Student: Which surface of the target, a low molecular weight protein arginine phosphatase from a Syntrophomonadaceae bacterium, does this minibinder cover?

Target: MKKIVFICTGNTCRSPMAKGIMDNILREKYPLLKEQIEIETAGLMVFNGAPASAGAIRVMEEVGVDLLTHEAQMVSQEMLDSAEWILAMTKGHKDYLSEQFHQPQGLYTLYELVGEEKDILDPFGGEEEIYRECREELEGVIIRIIDVLNAEIK

Starting binder: QEEAERRFRERMRERFRRARELRASLPPREYRRMVREVFEQMEEELRRRGLPTEELRQELQREFRVAMR

The two are predicted to dock like this:
Amino acid sequence: MKKIVFICTGNTCRSPMAKGIMDNILREKYPLLKEQIEIETAGLMVFNGAPASAGAIRVMEEVGVDLLTHEAQMVSQEMLDSAEWILAMTKGHKDYLSEQFHQPQGLYTLYELVGEEKDILDPFGGEEEIYRECREELEGVIIRIIDVLNAEIK
Amino acid sequence: QEEAERRFRERMRERFRRARELRASLPPREYRRMVREVFEQMEEELRRRGLPTEELRQELQREFRVAMR
Repeated sequence: MKKIVFICTGNTCRSPMAKGIMDNILREKYPLLKEQIEIETAGLMVFNGAPASAGAIRVMEEVGVDLLTHEAQMVSQEMLDSAEWILAMTKGHKDYLSEQFHQPQGLYTLYELVGEEKDILDPFGGEEEIYRECREELEGVIIRIIDVLNAEIK
Repeated sequence: QEEAERRFRERMRERFRRARELRASLPPREYRRMVREVFEQMEEELRRRGLPTEELRQELQREFRVAMR
């Protein structure tokens, strides 16, 4: 079982969207790989139990992903210690995790895993289209991440 | 009463300290939104706990202003 943790700031937008997208693609195209993967999400500044943002809920519903049961959680050292991949939305998130936690292993930004230096910017507070653009960007990079994951596990 | 105010101040200062630690790690727009959310959540906590003293409100406003600086 390979554990992957997606990290953003509040755990209400980017990281729950990323998990939903990855679960969706794995279920549809890689069902055997999905059985080997556990995905969690967390945030760096979290109000315990907060729901996913309304924008994230709406745009993810468009692609059949239900975020209504999502509850935001704070990242912990134990969570990071158990993860094989710690996937941060931005370099800033990655740097904060590296500085504030003890020896995190497998720490990357999403784009870093696919050989690029790029951040996934916060859609929070924007119009629904900004959330949809964020979803589409996450879809594009996560498909490529799954290719990396599929090659490693084999 | 005084113990509840002390606990609130401790939580308030801790949350804003953590928020400021993230300043260099977040884009300015995301940082400012996070700080506003901290402020709004702490205001709601004040109201919910029955602690809306003028002194605590002023302290919260000061923390917010410093973090937004």

Tutor: Two binder helices lie across target loops bearing Thr9, Leu44, Met45, Phe47, Met74, Asp122 and Phe124, and reach the helical residues Arg14, Gly92 and Tyr96. All structures and binding outcomes here are computed, with no measurements behind them.

Student: Say we put E21Q into the binder. Gain, loss or no real change?

Tutor: No real change is predicted. In the first helix, Glu21 only grazes the target's Tyr96 and Gln100, and glutamine still brushes Tyr96. The starting design remains the baseline.

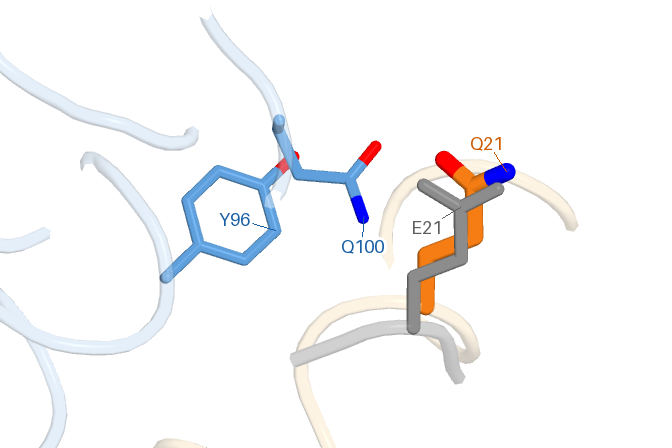
E21Q near Tyr96 and Gln100, with the old side chain gray, the new one orange and target residues blue. Throughout, dashed lines are the polar contacts of just the one model drawn; the description keeps to bonds found in a majority of the models.

Student: Should E30S/R33L go into affinity maturation?

Tutor: No, predicted binding suffers badly, with no reliable docking. In the second helix, Glu30 hydrogen-bonds to the target's Thr9 and forms a salt bridge with Arg14, while Arg33 hydrogen-bonds to the Phe124 backbone. This trial cannot separate the two changes.

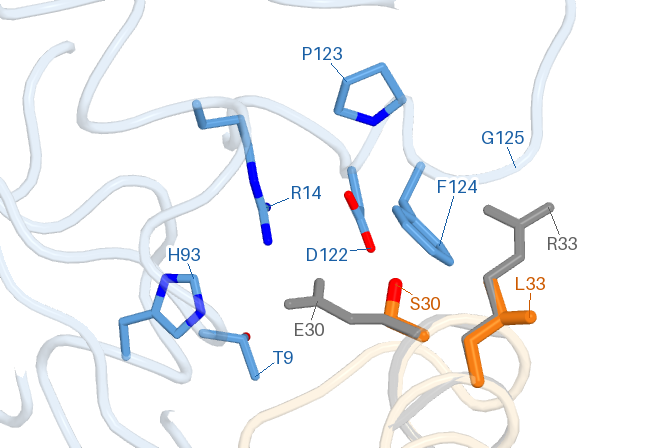
E30S/R33L overlaid on the baseline pose, near target Thr9, Arg14 and Phe124.

Student: Is R15Q expected to increase affinity?

Tutor: No, it should stay similar. Arg15, in the first helix, rests on the target's Phe47; glutamine rests on Met45 instead, perhaps an even trade.

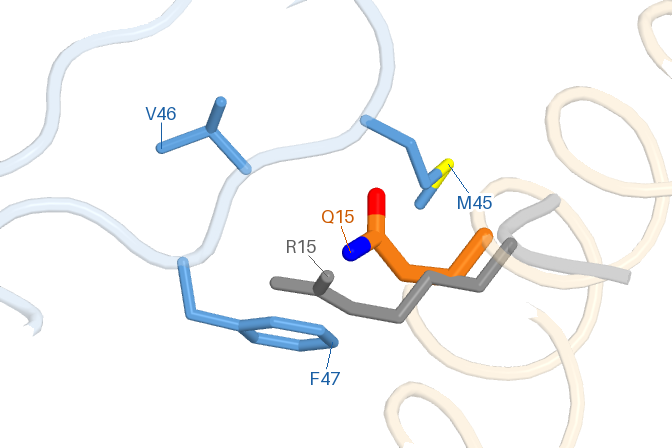
R15Q beside target Met45 and Phe47.

Student: Is R33S harmful or helpful?

Tutor: Roughly neutral in the prediction. Serine loses the backbone hydrogen bond and hardly reaches the target's Phe124. Arg33 thus looks dispensable, casting suspicion on E30S in the earlier pair.

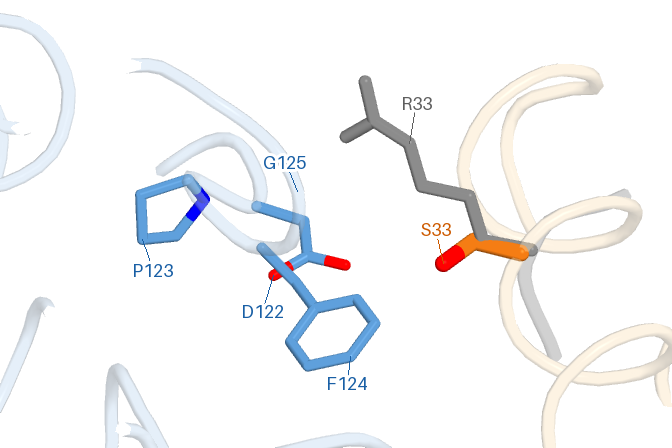
R33S beside target Phe124.

Student: With R18Y, is binding tightened or loosened?

Tutor: Greatly loosened, as modelled, leaving no dependable pose. Arg18, in the first helix, hydrogen-bonds to the target's Leu44 backbone and lies against Met45 and Met74. A rigid ring may not fit where that flexible chain does.

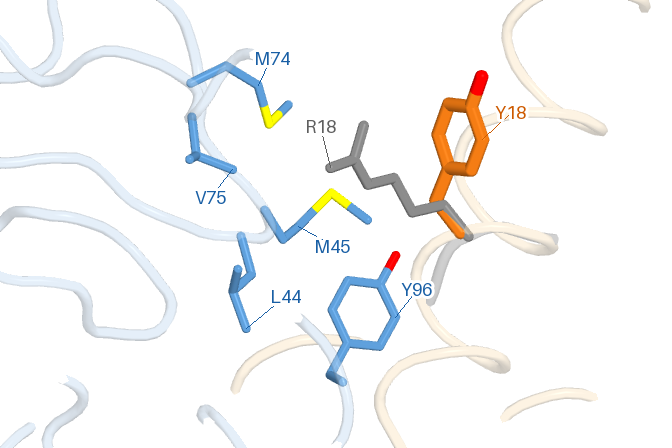
R18Y overlaid on the baseline pose, near target Leu44, Met45 and Met74.

Student: Gain or loss with R15M?

Tutor: Neither is predicted. Methionine keeps the contact with the target's Phe47 and adds Met45, so the positive charge seems unnecessary.

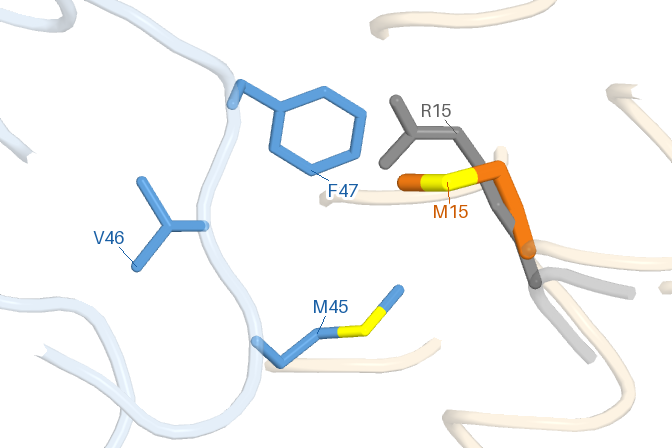
R15M beside target Met45 and Phe47.

Student: Does E30A belong in the next round?

Tutor: No, it sharply undermines predicted binding, and the placement becomes uncertain. Alanine cannot make Glu30's bonds to the target's Thr9 and Arg14. They apparently anchor the binder, even with the target's like-charged Asp122 close by.

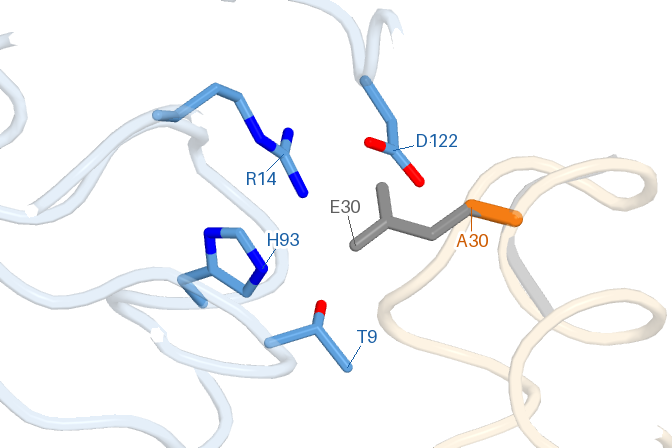
E30A overlaid on the baseline pose, near target Thr9, Arg14 and Asp122.

Student: Should we expect higher affinity from R18M/E30V?

Tutor: No, a large drop is expected, with no convincing complex. Methionine cannot reproduce Arg18's hydrogen bond to the target's Leu44, and valine cannot pair with Arg14. Given E30A, losing the glutamate could be enough.

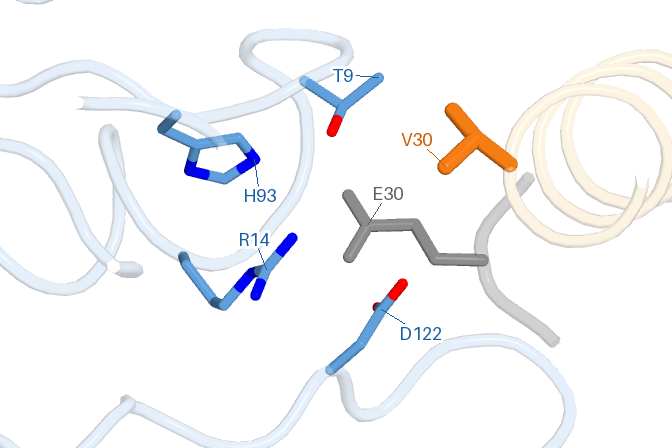
E30V beside target Thr9, Arg14 and Asp122.

Student: Would L26E help or harm the complex?

Tutor: The prediction is severe harm, with no settled pose. Leu26, in the loop between the helices, only skims the target's Thr9 and His93, which explains little. Possibly another acid near Glu30 is unwelcome, or leucine supports the turn.

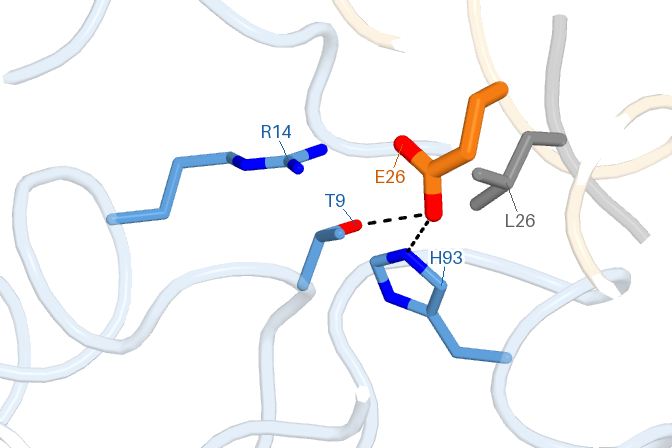
L26E near target Thr9, Arg14 and His93.

Student: Tighter or looser with A19W/E30R?

Tutor: Far looser, computationally, and the docking is unreliable. Ala19, in the first helix, just reaches the target's Met45, where tryptophan might crowd, and Arg30 would face the target's positive Arg14. Either could be responsible.

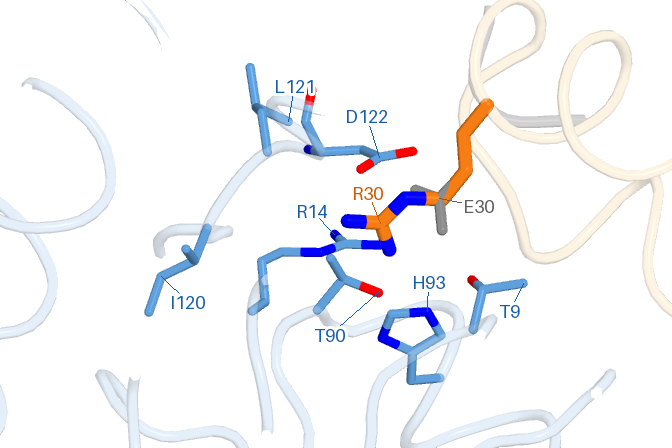
E30R overlaid on the baseline pose, near target Arg14 and Asp122.

Student: Say we make E30K alone. Gain or loss?

Tutor: A large predicted loss, without a trustworthy pose. Lysine might have suited the target's Asp122, but it gives up the salt bridge to Arg14. Like alanine, it lacks the carboxylate this spot appears to need.

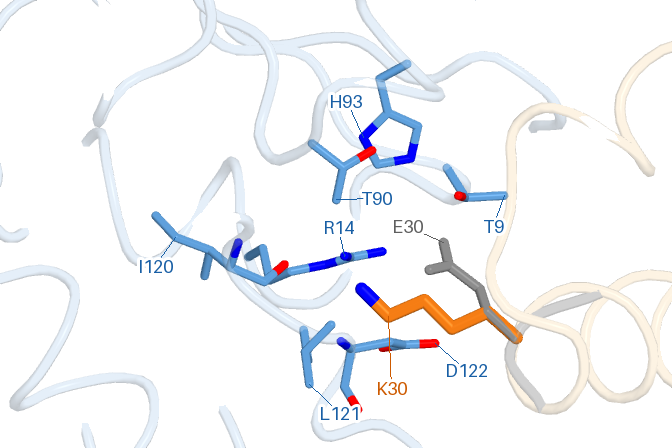
E30K overlaid on the baseline pose, near target Arg14 and Asp122.

Student: Should R33N/E37Q go forward?

Tutor: Yes, it boosts predicted binding and becomes the baseline. Asn33 keeps Arg33's packing and backbone hydrogen bond with the target's Phe124. One turn along, Glu37 hardly met Phe47 or Phe124, whereas Gln37 settles against Phe124. Neutral amides may suit that ring, though neither change can take sole credit.

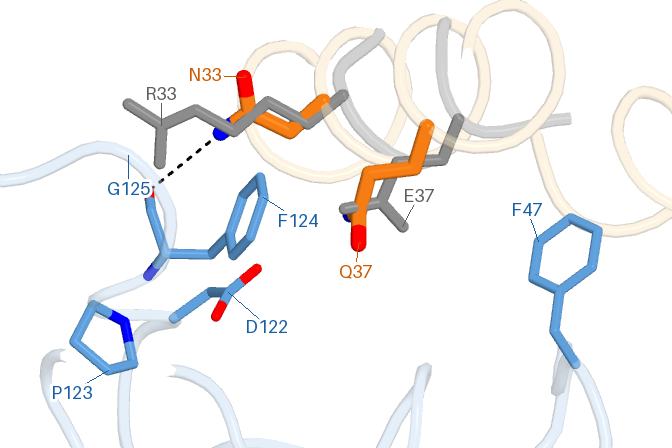
R33N/E37Q around target Phe124, with Phe47 also shown.

Student: Is E2R/M34L expected to raise affinity?

Tutor: No, a decrease is expected. Position 2 has no lasting target contact either way, and Leu34, in the second helix, meets the target's Thr9 and Met45 just as Met34 does. The contacts leave this unexplained.

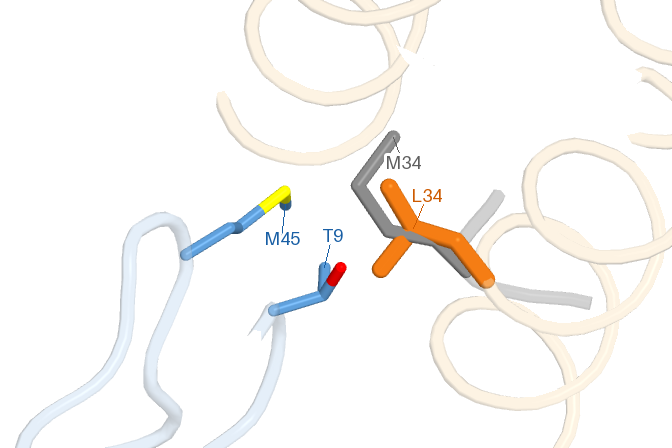
M34L beside target Thr9 and Met45.

Student: Is L22E/S25L helpful or harmful?

Tutor: Very harmful in the model, which cannot place the binder with confidence. Late in the first helix, Leu22 lies on the target's Leu44 and Tyr96, and Ser25 now touches Tyr96. Burying a charge in that greasy patch is a plausible cause, but Leu25 may contribute.

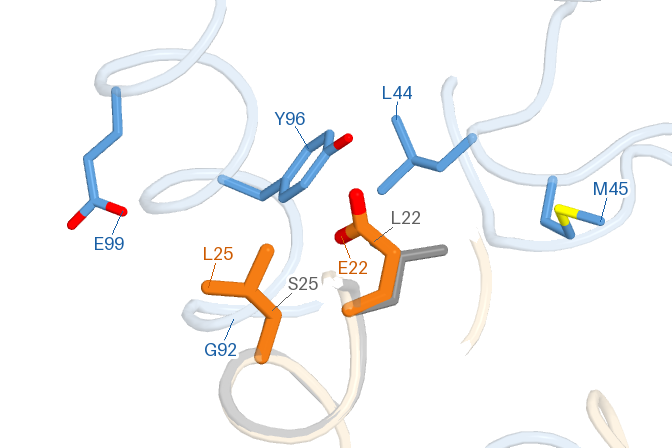
L22E/S25L overlaid on the baseline pose, near target Leu44 and Tyr96.

Student: Does R15E/N33Q tighten or loosen binding?

Tutor: It loosens it, by prediction. Arg15 in this baseline touches the target's Met45 and Phe47; glutamate keeps only Met45. Gln33 stays on Phe124 but loses the hydrogen bond. Similar losses were tolerated singly before, so the new negative charge or the combination may matter.

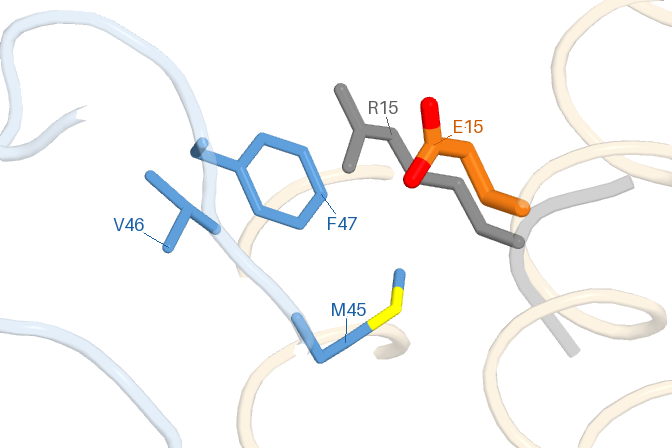
R15E beside target Met45 and Phe47.

Student: Any gain or loss from R18K/V38L?

Tutor: No real change is computed. Arg18 here contacts the target's Met45 and Met74 without its earlier hydrogen bond; lysine gives up Met74 but bonds to the Leu44 backbone. In the second helix, Leu38 covers Met45 and Phe47 as valine does. The baseline stands.

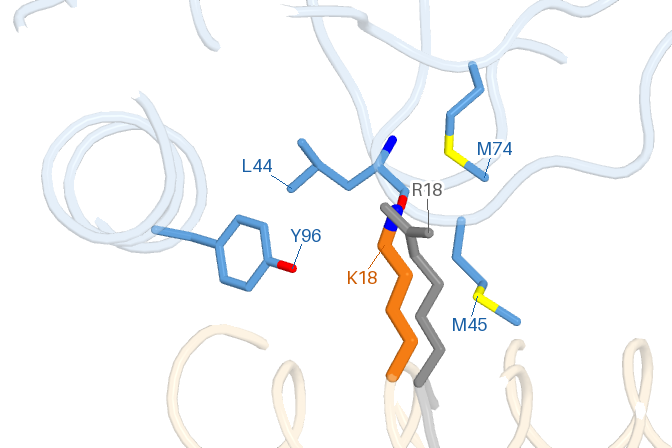
R18K near target Leu44, Met45 and Met74.

Student: Is Q37D worth taking into maturation?

Tutor: It is optional, since predicted binding is about the same, and Gln37 stays. Aspartate also leans on the target's Phe124, suggesting that contact matters more here than neutrality.

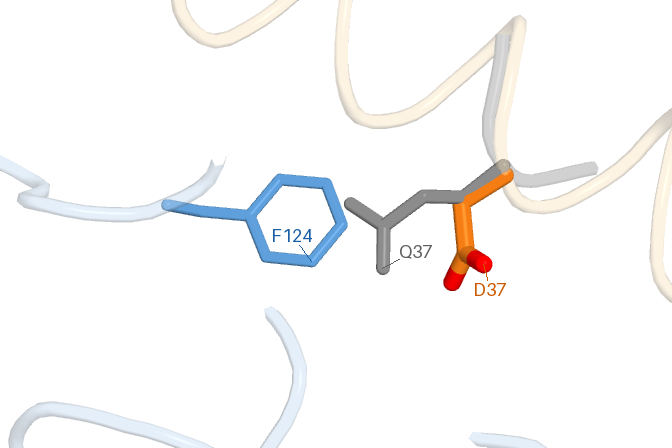
Q37D beside target Phe124.

Student: Do we expect S25Y to increase affinity?

Tutor: Yes, an increase is expected, making this the baseline. Serine touches only the target's Tyr96, while tyrosine spreads over Gly92, Asp95, Tyr96 and Glu99 and hydrogen-bonds to Glu99. The ring probably fills unused helix surface, outweighing Arg15's lost contact with Met45.

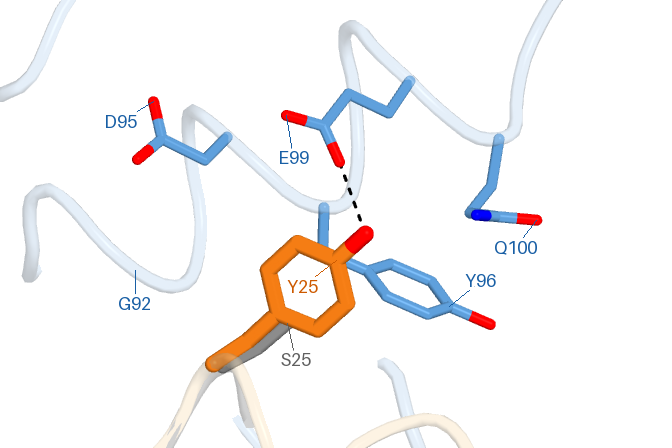
S25Y against target Gly92, Asp95, Tyr96 and Glu99.

Student: Is R18M alone harmful or helpful?

Tutor: Neither, in the prediction, so Arg18 stays. Methionine keeps the target's Met45 but loses Met74 and the Leu44 hydrogen bond, present again in this baseline. Elsewhere, the binder's Arg15 regains Met45 and Glu21 loses a hydrogen bond to Tyr96. Tolerance of methionine suggests that tyrosine's problem at 18 is shape.

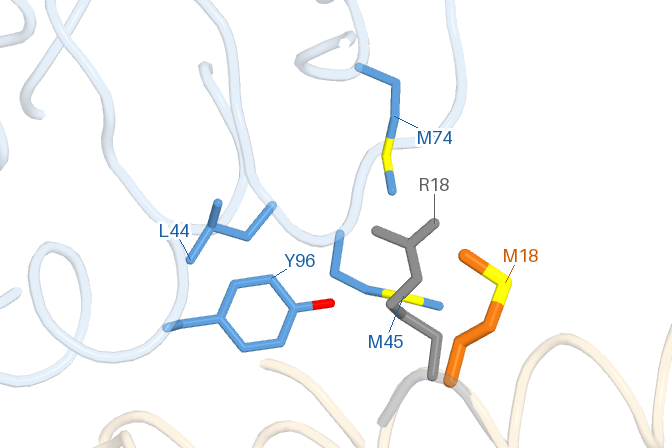
R18M near target Leu44, Met45 and Met74.

Student: Which design is best overall?

Tutor: The one carrying S25Y/R33N/E37Q, with a confidently modelled interface and far better predicted binding than the start.

Final binder: QEEAERRFRERMRERFRRARELRAYLPPREYRNMVRQVFEQMEEELRRRGLPTEELRQELQREFRVAMR

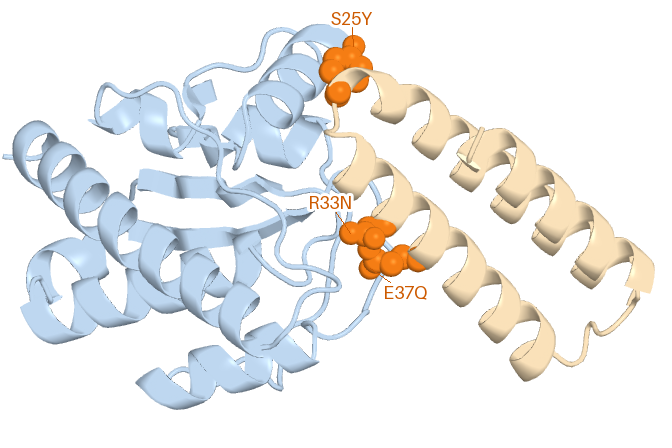
The final complex, with the target pale blue, the binder pale orange and side chains changed from the start as orange spheres.

Student: So what does this target want from a binder?

Tutor: The predictions favor glutamate at binder position 30, bonded to the target's Thr9 and Arg14, and tyrosine at 25, along the helix bearing Tyr96 and Glu99. They favor keeping Leu22, Met34 and Val38 as a nonpolar cover for the target's Leu44, Met45, Phe47 and Tyr96, with Leu26 in the binder's loop. Asn33 and Gln37 work as a pair against the target's Phe124, although Asn33's hydrogen bond is absent from the final model. Position 18 suits a long, flexible side chain, and 15 accepts arginine, glutamine or methionine.

They disfavor replacing Glu30, putting tyrosine at 18 or adding an acid at 26. Acids at 15 and 22 are suspect too, though each appears only alongside another change.